Designing a nanobody against a DUF4228 domain-containing protein

The site on this DUF4228 domain-containing protein, from flowering plants (Mesangiospermae), poses a problem of mixed chemistry. Across its helices and neighbouring loops, hydrophobic side chains lie close to both acidic and basic ones. A binder has to cover nonpolar surface without stranding a charge away from water or a partner.

Target sequence: MGGCISSRSSSTFNNIRVVHLNGYVEDFDYPFSVSQVTCNPNKYFLCTPAQLLSTCSMPLRADTQLQPGQVYFMLPYSTLQADVSQLDLVALARKLTAIAKTSRCKANFWLH

Starting nanobody (VHH) sequence: QVQLQESGGGLVQSGGSLRLSCAASRNIDDMLRMGWYRQAPGNQRELVASIGYLGDIDYVDSVKGRFTISRDIAENTVYLQMNSLNPEDTAVYYCKGTDIVGGSLVSYWGKGTQVTVSS

Predicted complex (target, then binder):
């Protein structure tokens, strides 16, 4: 429970959006750090879509401050296994980005 | 636990054609990516062609214009049409699928099918 913060909705603040590998989406209305939103940092890491597409500098450091309006991916470390190709990671990034964009439309699913 | 089974390999003369099939044991319409790899004796396994769930396709340069990847969602099958074959295409061809299962990224491989191109 410690270090895990439930997502909240706010109409007056650009949200930080975290997309999980299973498609679950969390929104945060405060600029929390990576460590504050990462429930199980031994099993999961956070990165940006750009980092995943370029395969550079993953994962984000625990003290990194998340940026409002930015999408982040919460991924298990198994994502970095050698059997996972760059094409697989590009396809994954596209799928998770599409989920993030769909979930931003009025948030009708979350309230109803 | 997806099972992938390749078929359609064999011996063919240079300039000939073959069509490989990869039958999956379940629905492939939401599979993250499927593709064909090949391995010649003494070489590393290399990408030949792949297709993503949005229909985006990638080919290795040496097969562009000669090979075509496609899929039939109704039959849960991915195909590789190979035209203008040459002896350098001789290899074992493997089907690969990559998907998200239980919050993890998982890869599946078939057993492979031999393609031999005689000069």
């Amino acid at each position: 429970m410690g270090g895990c913060i439930s997502s909240r909705s706010s109409s007056t603040f650009n949200n930080i959006r975290v997309v999980h590998l299973n498609g679950y989406v969390e929104d945060f209305d405060y600029p929390f750090s990576v460590s504050q939103v990462t429930c199980n940092p031994n099993k999961y890491f956070l990165c940006t879509p750009a980092q995943l597409l370029s395969t550079c500098s993953m994962p984000l450091r625990a003290d990194t401050q998340l940026q409002p309006g930015q999408v982040y991916f919460m991924l298990p470390y198994s994502t970095l296994q050698a059997d996972v190709s760059q094409l697989d990671l590009v396809a994954l990034a596209r799928k998770l980005t599409a989920i993030a964009k769909t979930s931003r439309c009025k948030a009708n699913f979350w309230l109803h | 636990q997806v099972q992938l089974q390749e078929s359609g390999g064999g011996l063919v003369q240079s300039g000939g054609s073959l069509r490989l099939s990869c039958a999956a044991s379940r629905n492939i319409d939401d599979m993250l990516r499927m593709g064909w790899y090949r391995q010649a004796p003494g070489n590393q396994r290399e990408l030949v062609a792949s297709i993503g769930y949005l229909g985006d396709i990638d080919y290795v340069d040496s097969v562009k214009g000669r090979f075509t990847i496609s899929r039939d969602i109704a039959e849960n099958t991915v195909y590789l049409q190979m035209n203008s074959l040459n002896p350098e295409d001789t290899a074992v061809y493997y089907c690969k699928g990559t998907d998200i299962v239980g919050g993890s990224l998982v890869s599946y491989w078939g057993k492979g099918t031999q393609v031999t191109v005689s000069s």

Numbering runs sequentially along each chain and follows no antibody scheme. All structures and all gains or losses in binding are computed, and none has been checked by measurement. Each mutant is built on, and compared with, the best design so far, called the incumbent. Substitutions are always in the binder.

1. The first mutant changes T to R at position 98 and I to L at position 100, both in CDR3. T98 hydrogen-bonds to and rests against target D88, while I100 lies on target L21 and L92. The modelled interface deteriorates sharply, and the starting design stays. No reliable placement of the binder emerges. Arginine could in principle pair with D88, but may be too long for a space that threonine fills; the two substitutions are not tested apart.

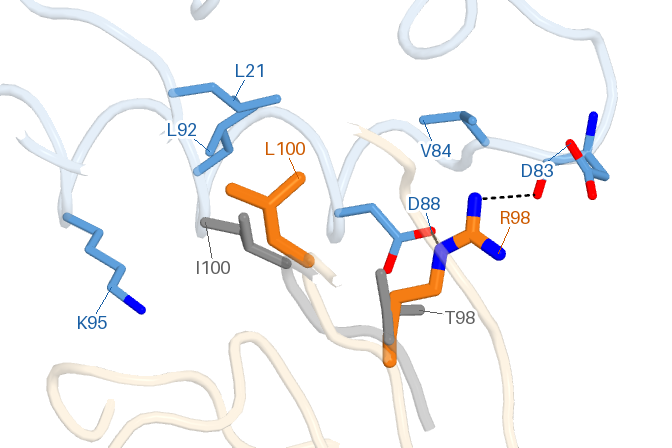
T to R at position 98 and I to L at position 100 near target L21, D88 and L92, with old side chains gray, new ones orange and target residues blue. These views use one predicted model apiece and draw its polar contacts as dashes; a bond that most other predictions lack is treated as absent in the text.

2. In CDR2, L to D at position 54 replaces a leucine that has no lasting contact with the target. The mutant is superior by the score and becomes the incumbent. D54 forms a salt bridge with target R94, which binder D56 already engages, so an idle hydrophobic group has probably been traded for a useful charge. Nearby, binder Y53 gains a hydrogen bond to the backbone of target K95 and binder R33 reaches target A91, while binder L32 leaves K95.

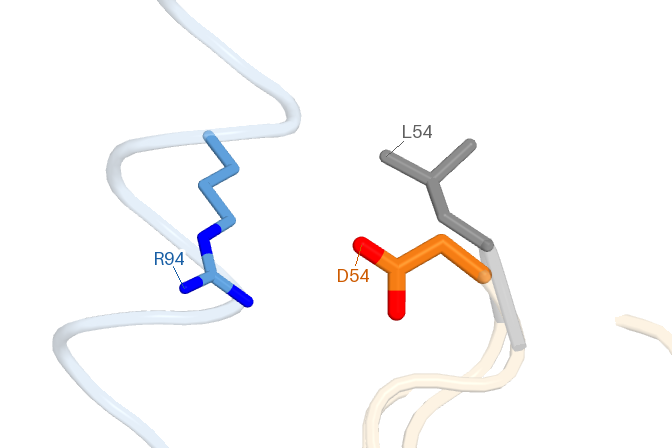
L to D at position 54, shown with target R94.

3. Two CDR1 substitutions come together, L to S at position 32 and R to W at position 33. L32 sits against target A91 and L92, and R33 against target L87 and A91. By the score the result is far inferior. The complex has no dependable pose. Serine would give up nonpolar cover of the helix and tryptophan may crowd it, and either could be responsible.

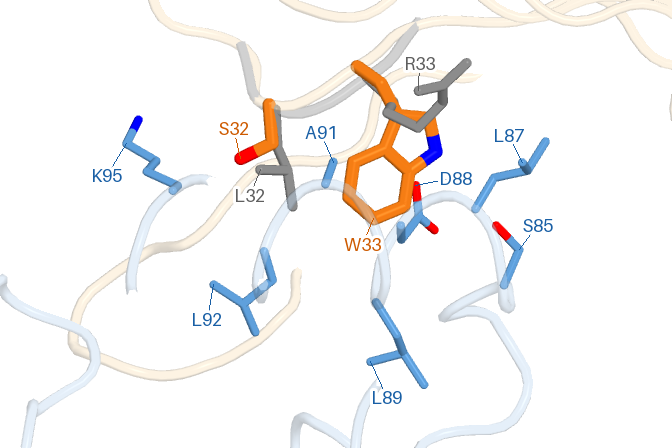
L to S at position 32 and R to W at position 33, overlaid on the incumbent's pose near target L87, D88, A91 and L92.

4. Y to N at position 53 alters a CDR2 residue that leans on target A91 and K95 and hydrogen-bonds to the K95 backbone. A large deterioration of the modelled interface follows. N53 makes no sustained contact, and binder R33 loses target A91, although binder I100 picks up K95. Asparagine can form hydrogen bonds, but it apparently lacks the reach and broad face that let an aromatic ring lie along this helix.

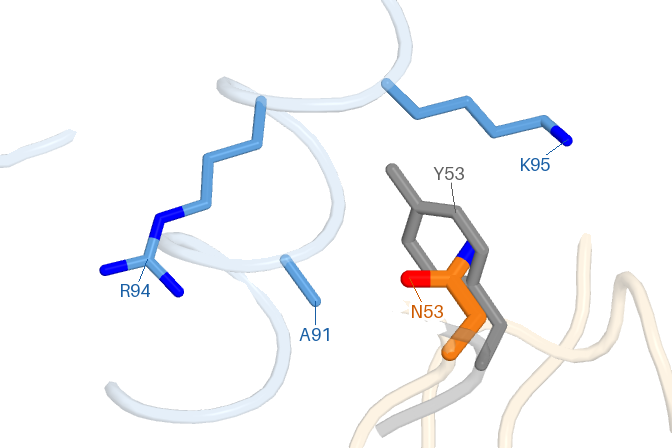
Y to N at position 53, beside target A91, R94 and K95.

5. This mutant carries I to M at position 100 and S to F at position 104. In the incumbent, I100 rests on target L21, and S104 only grazes target L21, P76 and S78. The modelled interface deteriorates, so neither substitution is kept. M100 spans target L21, L92 and K95, and F104 lies against target P76. These added contacts do not explain the result, and they show that touching more of the target need not be an advantage.

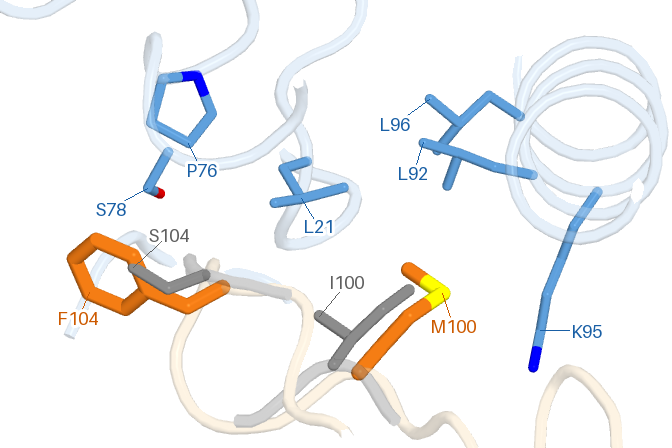
I to M at position 100 and S to F at position 104, with target L21, P76, L92 and K95.

6. Further along CDR3, S to A at position 104 is paired with L to N at position 105. S104 is marginal to the interface, whereas L105 lies against target T79 and V84. The pair proves much inferior by the score. The binder cannot be placed with confidence. The likelier cause is a polar amide standing where leucine covered a valine, though the alanine is not ruled out.

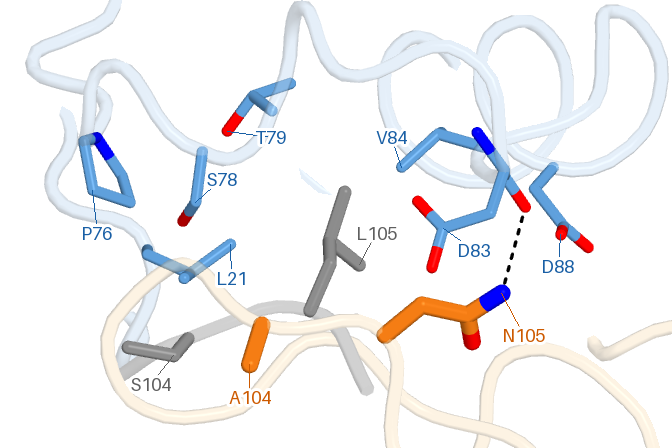
S to A at position 104 and L to N at position 105, near target P76, S78, T79 and V84.

7. The substitutions here are G to A at position 52 and T to V at position 98. G52 has no regular target contact, and T98 both touches and hydrogen-bonds to target D88. The modelled interface improves, and both are carried forward. A52 just brushes target A91 and R94. V98 stays against D88 without the hydrogen bond, while binder R33 leaves target A91, forms a salt bridge with D88 and hydrogen-bonds to target S85. Binder D56 also settles against R94. Valine may preserve threonine's shape while freeing D88 for another partner, but alanine may contribute by stiffening CDR2.

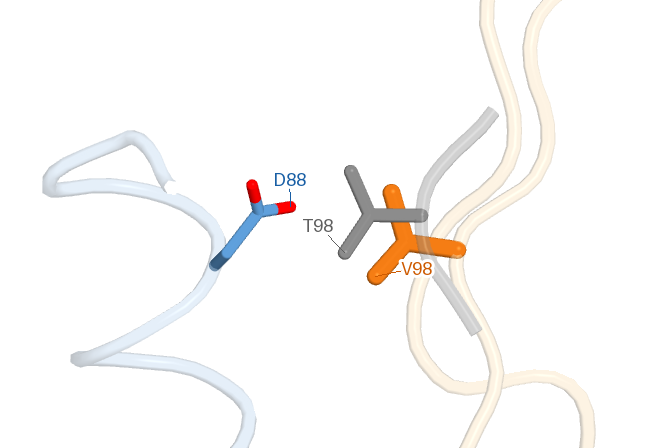
T to V at position 98, next to target D88.

8. Next come R to I at position 33 and L to E at position 105. R33 bonds to target S85 and D88 and lies against L87 and D88, while L105 covers target T79 and V84. The modelled interface deteriorates severely. No trustworthy pose is found. Isoleucine cannot offer D88 a polar partner, and glutamate brings a negative charge to a largely nonpolar spot near target acids, so both are plausible causes.

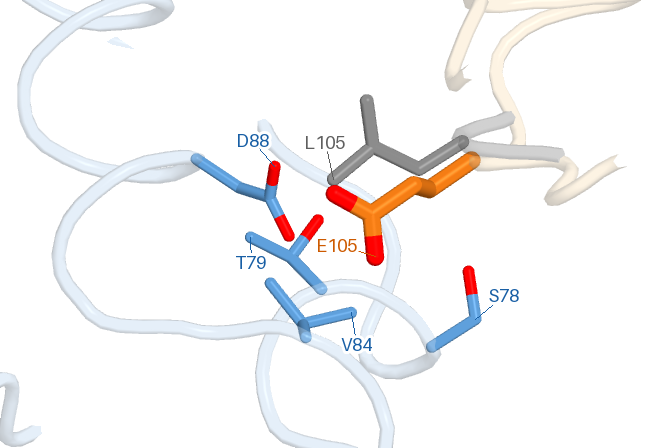
L to E at position 105, superimposed on the incumbent's pose with target T79, V84 and D88.

9. In CDR1, D to G at position 30 accompanies L to D at position 32. The backbone of D30 hydrogen-bonds to target K95, and L32 rests on target A91 and L92. The score puts this mutant far below the incumbent. Its binding pose is unresolved. A carboxylate on that hydrophobic patch would be costly to strip of water, and glycine may also loosen the loop.

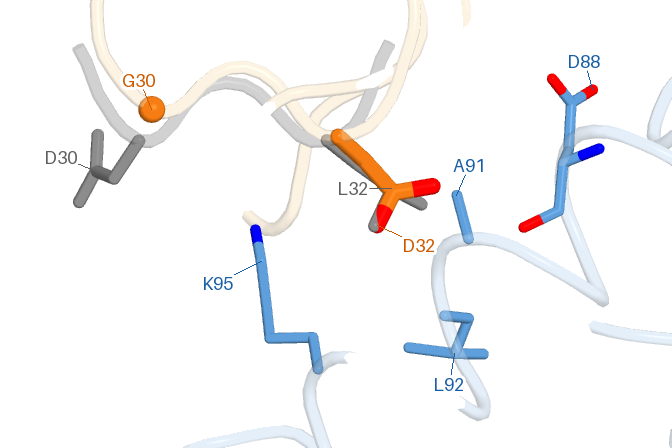
D to G at position 30 and L to D at position 32, with target A91, L92 and K95.

10. L to D at position 32 now appears with I to V at position 100. The outgoing leucine touches target A91 and L92, and the isoleucine touches target L21. The mutant is greatly inferior by the score, and again lacks a credible pose. Since the other substitution is mild and D32 is shared with the previous mutant, suspicion falls on the aspartate, although it is never tested alone.

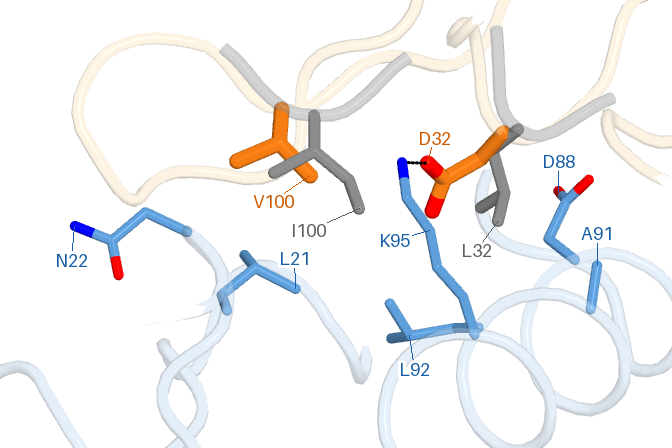
L to D at position 32 and I to V at position 100, near target L21, A91 and L92.

11. This mutant combines R to T at position 33 with Y to W at position 53. R33 engages target S85, L87 and D88, the last through a salt bridge; Y53 lies on target K95 and bonds to its backbone. The modelled interface improves, making this the new incumbent. T33 touches and hydrogen-bonds to D88. W53 spreads over target A91, R94 and K95 and hydrogen-bonds to the A91 backbone. Binder L32, L47 and V98 gain contact with target K95, L87 and V84 respectively, while binder L105 leaves target T79. The larger ring probably covers the helix better while threonine keeps D88 partnered, but the credit cannot be divided.

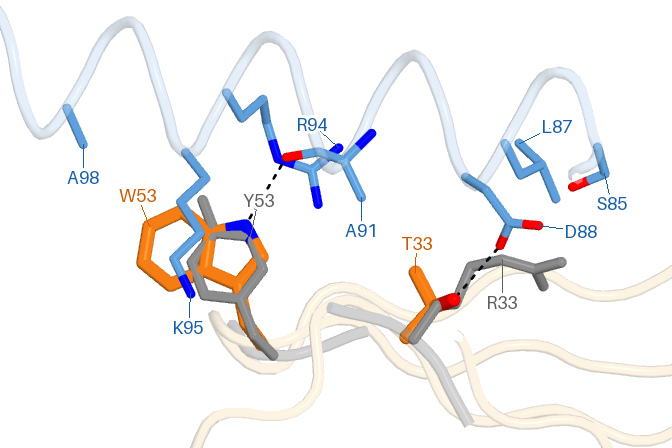
R to T at position 33 and Y to W at position 53, with target D88, A91, R94 and K95.

12. S to K at position 107 changes a CDR3 serine that sits against target D83 and hydrogen-bonds to both its side chain and its backbone. The mutant is inferior by the score and is set aside. K107 makes a salt bridge with D83 and touches target V84, but both hydrogen bonds go. Binder T33, V98 and L105 lose packing against target D88, V84 and A82 respectively, though L105 regains T79. The long lysine seems to disturb a close fit by more than its charge repays.

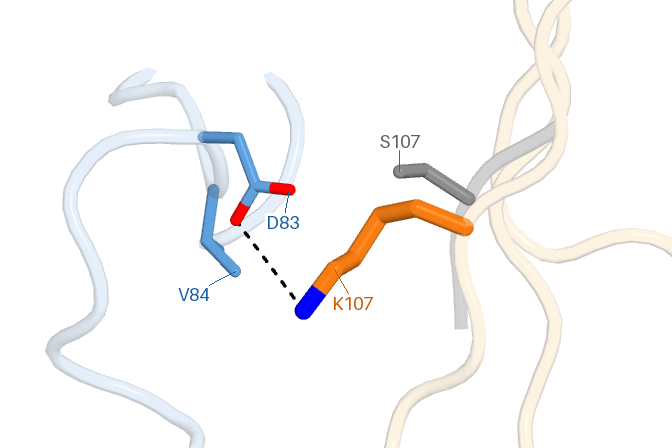
S to K at position 107, beside target D83 and V84.

13. D to E at position 30 lengthens a residue that by now only skims target K95. The modelled interface is essentially unchanged, and the incumbent stays. E30 is just as peripheral, which probably explains the indifference. Elsewhere, binder S107 loses its hydrogen bond to the target D83 side chain at no evident cost.

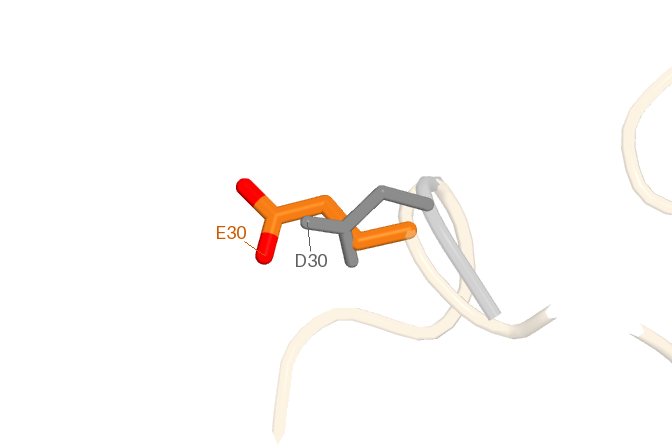
D to E at position 30, with no target residue near enough to be drawn.

14. L to Q at position 32 is combined with S to A at position 104. L32 lies across target A91, L92 and K95, while S104 scarcely meets target L21 and S78. The modelled interface deteriorates greatly. Q32 keeps only a faint hold on the same three residues, and A104 remains marginal. Binder T33 and L105 also lose packing against target D88 and A82. Losing leucine is the likelier cause, since every polar replacement tried there fares badly, though always alongside another substitution.

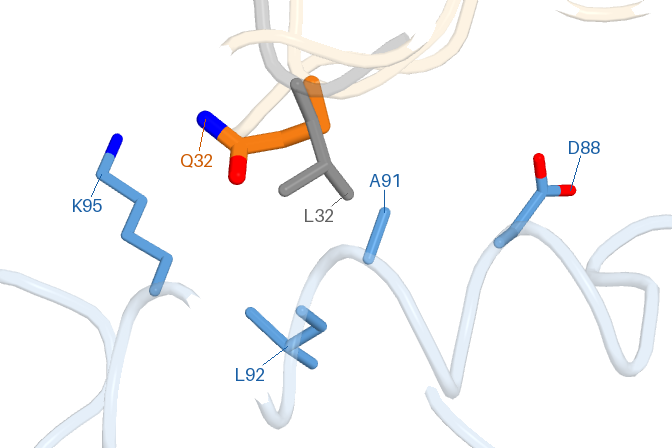
L to Q at position 32, facing target A91, L92 and K95.

15. Within CDR3, K to S at position 96 joins I to L at position 100. Binder K96 forms a salt bridge with target D88 and a hydrogen bond to the backbone of target D83, and I100 touches target L21. By the score the mutant is inferior. S96 makes no persistent contact, and binder S107 loses its packing and side-chain bond with D83. L100 reaches target L21, L92 and K95. The extra nonpolar contact apparently does not make up for losing a lysine that links two target acids, although the effect of leucine alone is unknown.

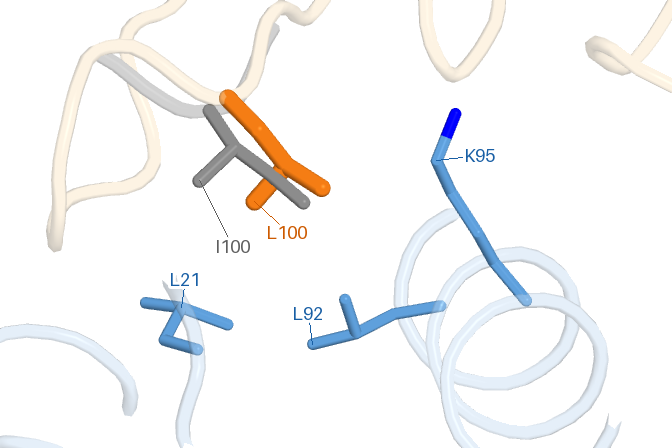
I to L at position 100, with target L21, L92 and K95.

16. G to H at position 103 adds a side chain where CDR3 lightly brushes target L21, N22 and P76. The mutant is level with the incumbent by the score and is not adopted. H103 only grazes those residues and target Y44. Binder I100 and L105 gain target L92 and L21 respectively, while binder L47 and L105 lose target L87 and A82. This edge appears to have room for histidine but little to offer it.

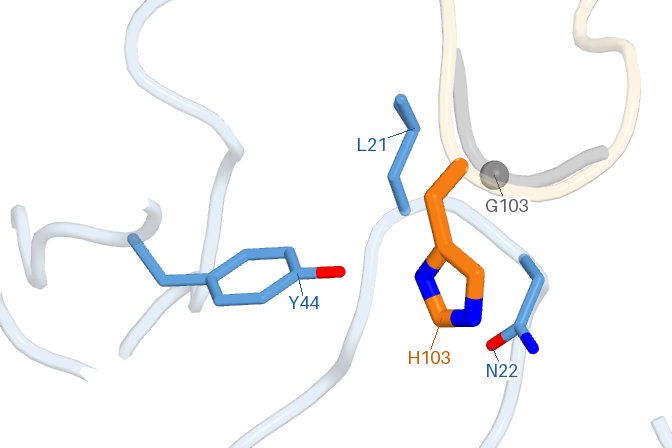
G to H at position 103, near target L21, N22 and Y44.

The best design overall is mutant 11. It carries R to T at position 33, G to A at position 52, Y to W at position 53, L to D at position 54 and T to V at position 98. Its interface is predicted with confidence and is far superior by the score to that of the starting design.

Final sequence: QVQLQESGGGLVQSGGSLRLSCAASRNIDDMLTMGWYRQAPGNQRELVASIAWDGDIDYVDSVKGRFTISRDIAENTVYLQMNSLNPEDTAVYYCKGVDIVGGSLVSYWGKGTQVTVSS

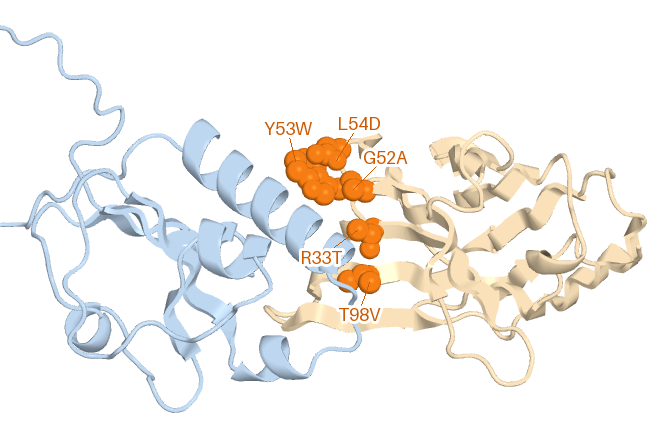
The whole final complex, with the target pale blue, the binder pale orange and the side chains that differ from the start as orange spheres.

On the helix bearing target A91, L92, R94 and K95, the predictions favor a large aromatic residue at binder position 53, leucine at 32, and acids at 54 and 56 to pair with R94. Around target D83 and D88, they favor lysine at binder position 96, compact threonine at 33 and valine at 98, and serine at 107, with framework W109 also bonding to D83. Binder L105 and I100 supply hydrophobic cover for target V84 and L21, and binder L47 and D58 lie against target L87. Binder positions 30 and 103 tolerate the changes tried without gain.

The predictions argue against a small polar residue at binder position 53 and lysine at 107. On the less direct evidence of paired substitutions, they also disfavor polar or charged residues at 32 and 105, arginine at 98, and loss of the lysine at 96. An added salt bridge or contact appears worthwhile only when the surrounding fit survives.